# Reading a minibinder's interface with a DinB-like protein

The starting design is a 67-residue minibinder that lays three strands against a mostly helical site on its target, a DinB-like domain-containing protein from Moritella.

Target sequence: MVIDPVEQFRMVIKGNIEGVDQGVALLTSMTNDQYCMRAKPYVNSCIGEHLRHVLDLYYALKEHVGIIDYDVRRRGALVESCRVTGLCELHKIKTWLLSLQPSMMNNKMIMSTEISMVDTLVAQVETSLIRELIFVSSHAVHHYALMDISAKLCDFDTPDNMGVAPATLTALRNDASCVQ

Starting binder sequence: NSEEKKKTKEEVKKFMEEIKVIEENMKEVLKTIQPGDEVYINRDEEGTYYIVIIRNGKLIVFELELQ

Folding the sequences together gives this model.
């Protein structure tokens, strides 16, 4: 089966935008106090720290020069404690995603990441923009799930289906349509 | 200065006058603010100013271009 590469690129962009829009829905549903809450003693991180991490992944991809370094972390940055800053950064990422052209989809690039829990070992592997967009969007889903858990532990509501994987959502829709 | 602070429509108007932002699309920002809106002014790391509006869970963002 041959899939039109341009259409596949557009589908990956759409999936990433859906993920960014999920982050916007989450942040607009809460206060800044809730954004900074920690469900101690069980959870030491807040929603702001999880969102900063998601944004760091997108920023690493967006701003790379030759090598994508996902280990660059803006720990302590304002986005961790300012919900409106998080919304502005999500807006910037969405704007960037909308600017991407199909001609970029298979641009070759190098991804760098640490791989050892006990030593400092850095792997570098050849990759492409489309492959990394799939990785970053999937990683964002996991962080949204963690944010949803944090919200529940802090006794406040979140939008429906926060952090539910795309394949799981497809299964849920198919089950509902098969009522008859 | 980067703290999240709600702004009234009048405070937004004063802010725009103080930075001498003179563009027709910036005047449209003031017209779009409705009762019940959460309105914020935010500055990114590059120094760009934004007006951020949250209305019924929808995000509306205006980038303010300085001369």

On the binder's first strand, Glu38 and Tyr40 meet target Arg83, Asn42 hydrogen-bonds to Thr85, and Asp44 forms a salt bridge with Lys92. On the second, Tyr50, Val52 and Ile54 cover target Cys88, Val84, Thr28 and Leu87. On the third, Leu59 rests against target Val24 and Leu87, and Val61 against His91. Binder loop residues Ser2, Glu4 and Gly57 add further contacts.

All structures and binding effects here come from evaluating computer-modelled interfaces, not from measurement. Each trial makes one swap in the baseline, the best design so far.

## Trial 1: p.Ser2Pro

Problem: What happens when proline replaces serine in the binder's N-terminal loop?

Solution: The swap is predicted to be harmless. Ser2 lies against target Leu78, while Pro2 has no lasting partner, so that contact appears dispensable. The baseline stays as it is.

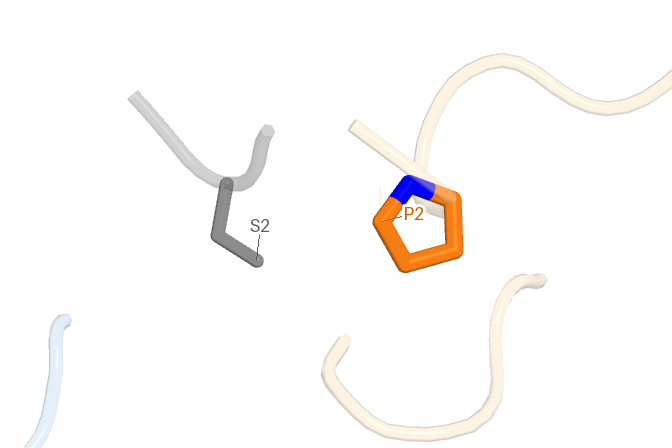
Close-up of p.Ser2Pro with the old binder overlaid on the new pose, the old side chain gray and the new orange; target residues, blue in these views, are too distant to appear. Dashes in these pictures mark polar contacts in a single prediction; the text follows the consensus of the predictions, so the two can differ.

## Trial 2: p.Lys58Glu

Problem: How does reversing a charge on the binder's third strand affect the design?

Solution: The variant is expected to be a much stronger binder. Neither Lys58 nor Glu58 holds a contact with the target, so direct interactions do not explain the gain. An effect on overall charge or on the neighboring Leu59 is conceivable. Glu58 enters the baseline.

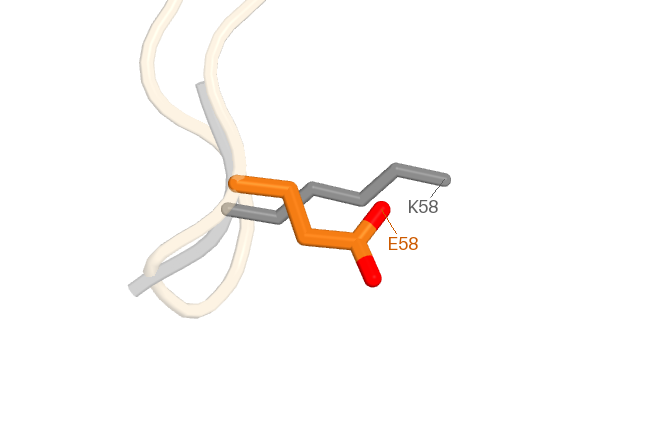
Close-up of p.Lys58Glu, with no target residue in range.

## Trial 3: p.Ser2Pro

Problem: With Glu58 in place, how does proline fare at binder position 2?

Solution: It scores far below the baseline. Ser2 here only grazes target Asn32 and Ser81, yet the proline variant cannot be placed reliably on the target. So faint a contact hardly accounts for this, and trial 1 suggests that the effect depends on the rest of the sequence. Serine stays.

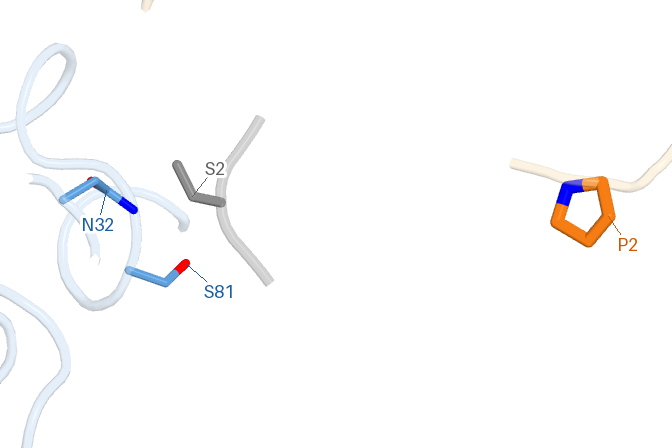
Close-up of p.Ser2Pro overlaid on the earlier design's pose, with target Asn32 and Ser81.

## Trial 4: p.Gln34Arg

Problem: What does a positive charge do at binder loop position 34?

Solution: The swap is predicted to be very harmful and is dropped. Neither glutamine nor arginine engages the target consistently, which leaves the cause unclear.

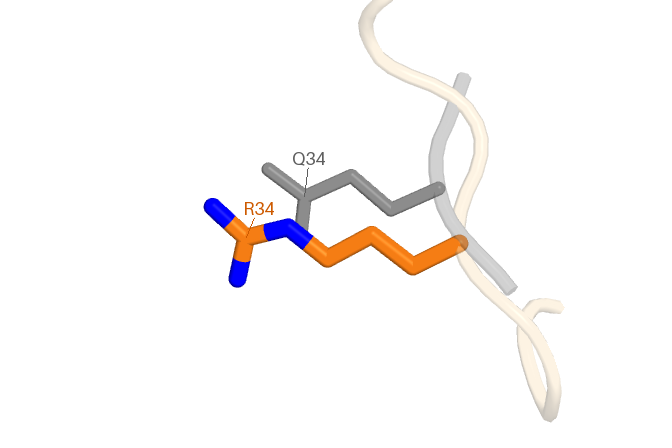
Close-up of p.Gln34Arg, with no target residue nearby.

## Trial 5: p.Lys7Asp

Problem: Suppose a short acidic side chain replaces lysine in the binder's N-terminal loop. What follows?

Solution: A much weaker binder is expected. Lys7 has no regular target partner, but with Asp7 the modelled placement of the binder becomes uncertain. No lost contact at this position explains that. Lysine is retained.

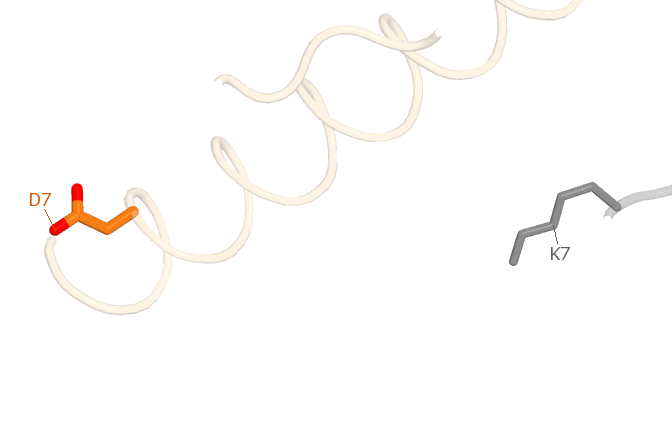
Close-up of p.Lys7Asp overlaid on the earlier design's pose, with no target residue in range.

## Trial 6: p.Met26Gln

Problem: How does the design respond when methionine in the binder's second helix becomes polar glutamine?

Solution: The swap is predicted to be helpful. Neither residue makes a persistent target contact, so any benefit is presumably indirect, perhaps through how the helix sits within the binder. The baseline now carries Gln26 along with Glu58.

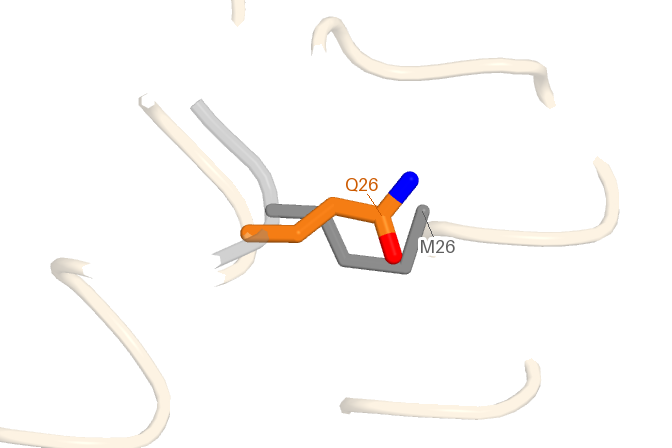
Close-up of p.Met26Gln, with no target residue close enough to draw.

## Trial 7: p.Lys7Asp

Problem: What does aspartate at binder position 7 do alongside Gln26?

Solution: Again it scores far below the baseline. Lys7 still has no stable contact with the target, and the variant still lacks a dependable pose. The repeat supports keeping lysine without revealing why.

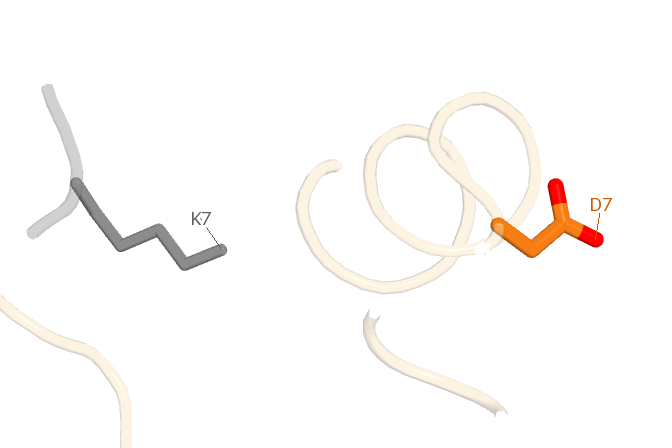
Close-up of p.Lys7Asp overlaid on the earlier design's pose, without nearby target residues.

## Trial 8: p.Asp44Glu

Problem: On the binder's first strand, what comes of lengthening an acidic side chain by one carbon?

Solution: The swap is predicted to be harmful. Asp44 both nestles against target Lys92 and forms a salt bridge with it. Glu44 keeps the bridge but loses the packing, and binder Tyr50 also stops packing against Lys92. The shorter acid probably holds the lysine where both binder residues can reach it. Aspartate stays.

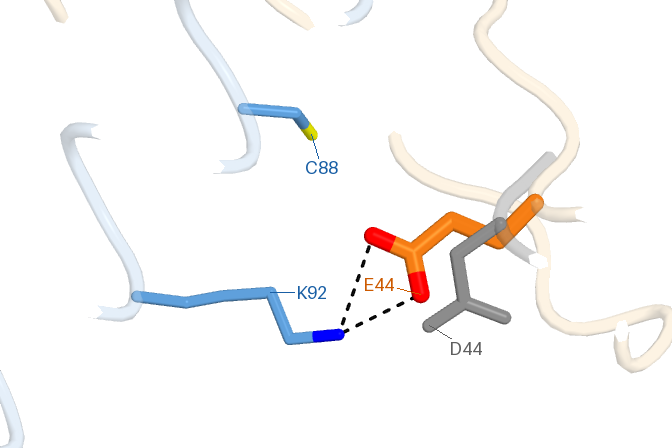
Close-up of p.Asp44Glu with target Cys88 and Lys92.

## Trial 9: p.Gln34Arg

Problem: How does arginine at binder position 34 fare now that the baseline has Gln26?

Solution: It scores about level with the baseline and is not adopted. Position 34 makes no sustained target contact with either side chain. Elsewhere, binder Glu4 loses its hydrogen bond to the backbone of target Val84, at little apparent cost. The contrast with trial 4 cautions against carrying a verdict from one baseline to another.

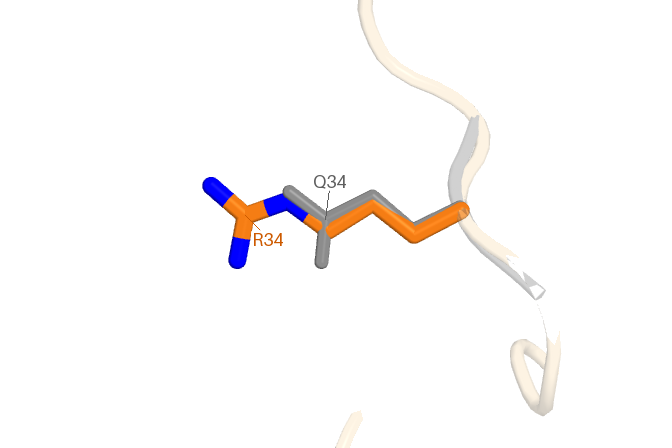
Close-up of p.Gln34Arg, with no target residue within drawing distance.

## Trial 10: p.Leu59Trp

Problem: What if leucine on the binder's third strand becomes a large aromatic residue?

Solution: The variant is expected to be a far weaker binder. Leu59 fits against target Val24 and Leu87, and Trp59 touches both while also reaching His91. An added contact need not mean a better fit: the rigid double ring may suit this hydrophobic patch less well than branched leucine, which is kept.

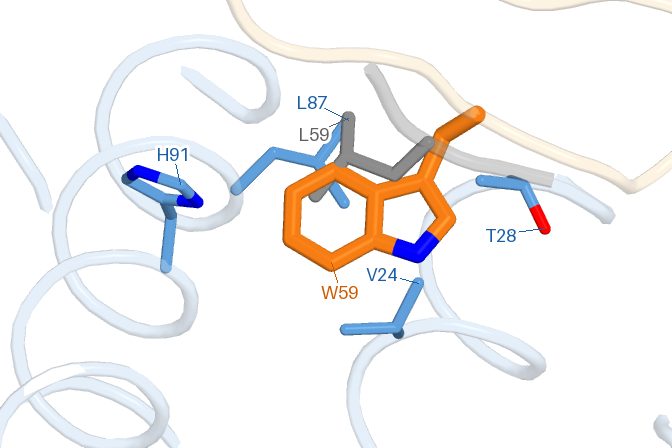
Close-up of p.Leu59Trp with target Val24, Thr28, Leu87 and His91.

## Trial 11: p.Glu3Ile

Problem: What is the effect of trading an acid for a hydrophobic residue at binder loop position 3?

Solution: The prediction is that the swap is harmless. Neither Glu3 nor Ile3 settles against the target, consistent with a position that contributes little to the interface. The baseline keeps glutamate.

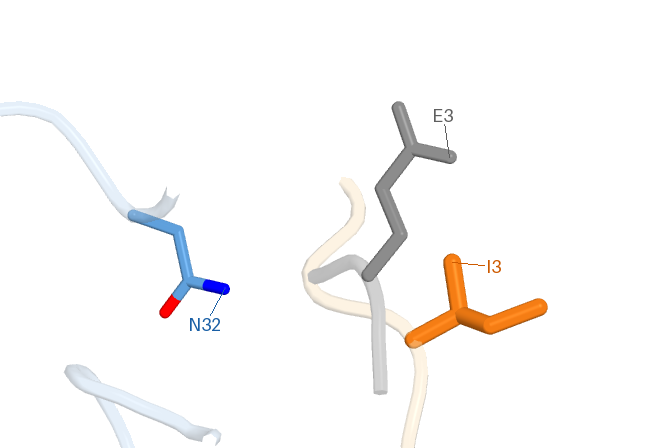
Close-up of p.Glu3Ile with target Asn32.

## Trial 12: p.Glu4Trp

Problem: One residue further along the binder loop, how does tryptophan compare with glutamate?

Solution: Tryptophan scores far below it and is set aside. Glu4 lies against target Asn32, Arg83 and Val84, with a salt bridge to Arg83 and a hydrogen bond to the Val84 backbone. Trp4 instead touches Cys82, Val84 and Cys88 and hydrogen-bonds to Thr85. Binder Asn42 uses those last three residues in the baseline, so the bulky ring may be intruding on an occupied surface.

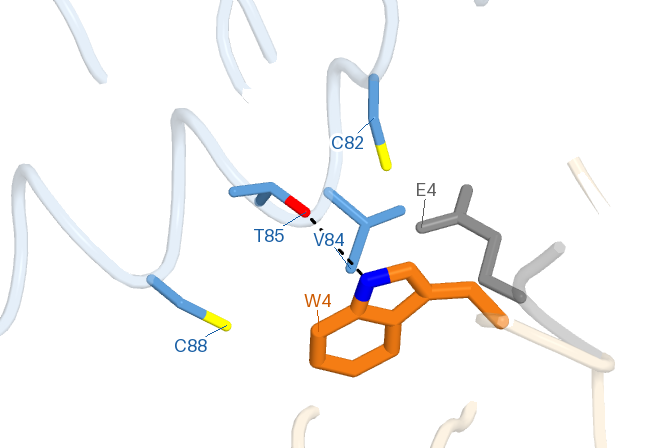
Close-up of p.Glu4Trp with the old binder overlaid on the new pose, showing target Cys82, Val84, Thr85 and Cys88.

## Trial 13: p.Glu4Phe

Problem: And what does phenylalanine do at the same binder position?

Solution: This swap is predicted to be harmless. Phe4 gives up glutamate's salt bridge and hydrogen bond, and leans on target Asn32, Leu78, Ser81 and Cys82. This packing may offset the loss. It also suggests that tryptophan's penalty stems from where its ring sits, since both aromatics remove the charge. With no gain, Glu4 stays.

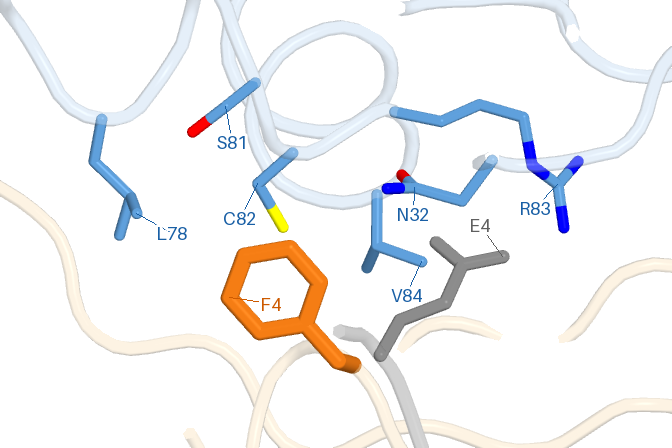
Close-up of p.Glu4Phe with target Asn32, Leu78, Ser81, Cys82, Arg83 and Val84.

## Trial 14: p.Glu38Lys

Problem: What follows from turning an acid into a base at position 38 on the binder's first strand?

Solution: The variant is expected to be a weaker binder. Glu38 forms a salt bridge with target Arg83, whereas Lys38 finds no steady partner. Losing that attraction and placing like charges near each other plausibly explains the drop. Glutamate is retained.

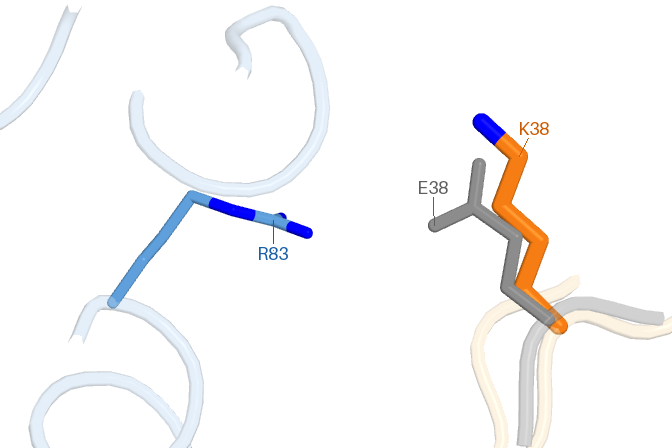
Close-up of p.Glu38Lys with target Arg83.

## Trial 15: p.Leu59Arg

Problem: How does a long, charged side chain fare at binder position 59?

Solution: The swap is predicted to be severely harmful and is not kept. Leucine covers target Val24 and Leu87, but with arginine no trustworthy pose emerges. Burying a charge against these nonpolar residues would be costly, a likely reason, though the uncertain structure cannot confirm it.

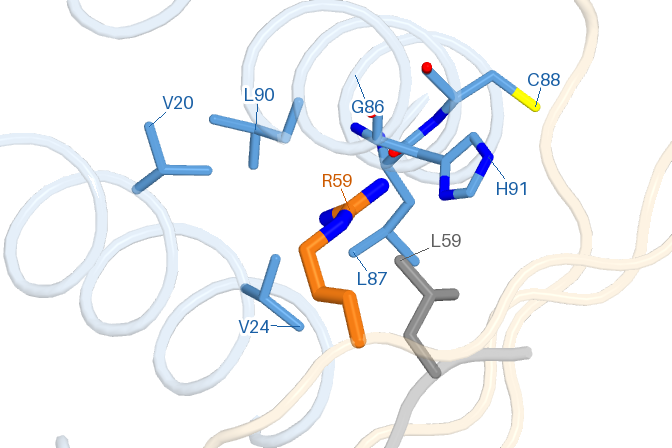
Close-up of p.Leu59Arg overlaid on the earlier design's pose, with target Val20, Val24, Gly86, Leu87, Cys88, Leu90 and His91.

## Trial 16: p.Leu59Tyr

Problem: What about tyrosine, a ring with a hydroxyl group, at binder position 59?

Solution: It scores far below the baseline, so leucine remains. Tyr59 keeps the contact with target Val24 and adds packing and a hydrogen bond with His91, but leaves Leu87. Binder Glu4 also loses its bond to the Val84 backbone, although trial 9 tolerates that loss. Taken with tryptophan and arginine, the result suggests that this spot prefers a compact, nonpolar side chain.

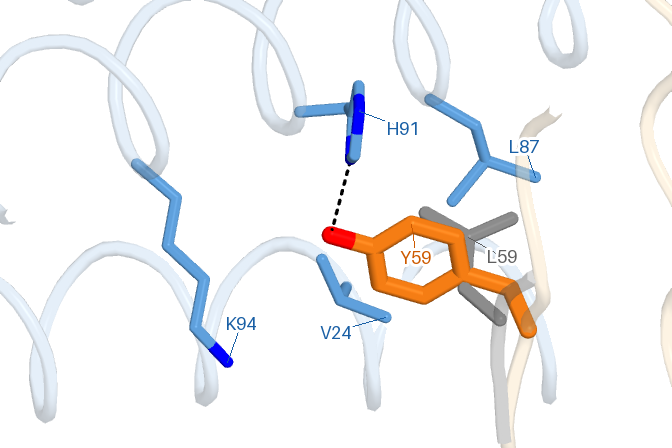
Close-up of p.Leu59Tyr with target Val24, Leu87, His91 and Lys94.

## The resulting design

The best design carries p.Lys58Glu and p.Met26Gln. It scores far above the start, and its interface is predicted with confidence.

Final binder sequence: NSEEKKKTKEEVKKFMEEIKVIEENQKEVLKTIQPGDEVYINRDEEGTYYIVIIRNGELIVFELELQ

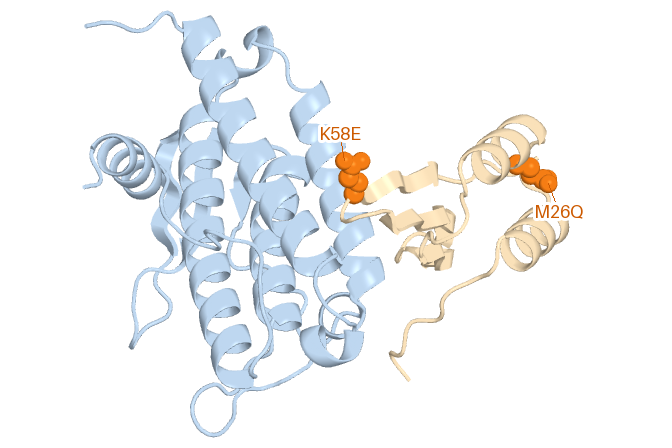
The whole final complex, with the target pale blue, the binder pale orange and the side chains that differ from the start as orange spheres.

## What this target wants

The predictions favor a hydrophobic center with well-placed polar partners around it. Binder Leu59 suits target Val24 and Leu87, and large rings or arginine are best avoided there. Target Lys92 favors the short acid Asp44, with Tyr50 alongside, and Arg83 favors glutamate over lysine at binder position 38. Position 4 accepts glutamate or phenylalanine, but tryptophan fares poorly.

Binder Tyr40, Asn42, Val52, Ile54, Gly57 and Val61 complete the modelled interface, supplying hydrogen bonds to target Arg83, Thr85 and Thr28 and packing against Val84, Leu87, Cys88 and His91. No trial tests alternatives to them.

Away from the main contacts, the predictions favor binder Glu58, Gln26 and Lys7, while Pro2 and Arg34 are at best neutral. Both predicted gains arise at positions with no lasting target contact, so the whole binder deserves attention.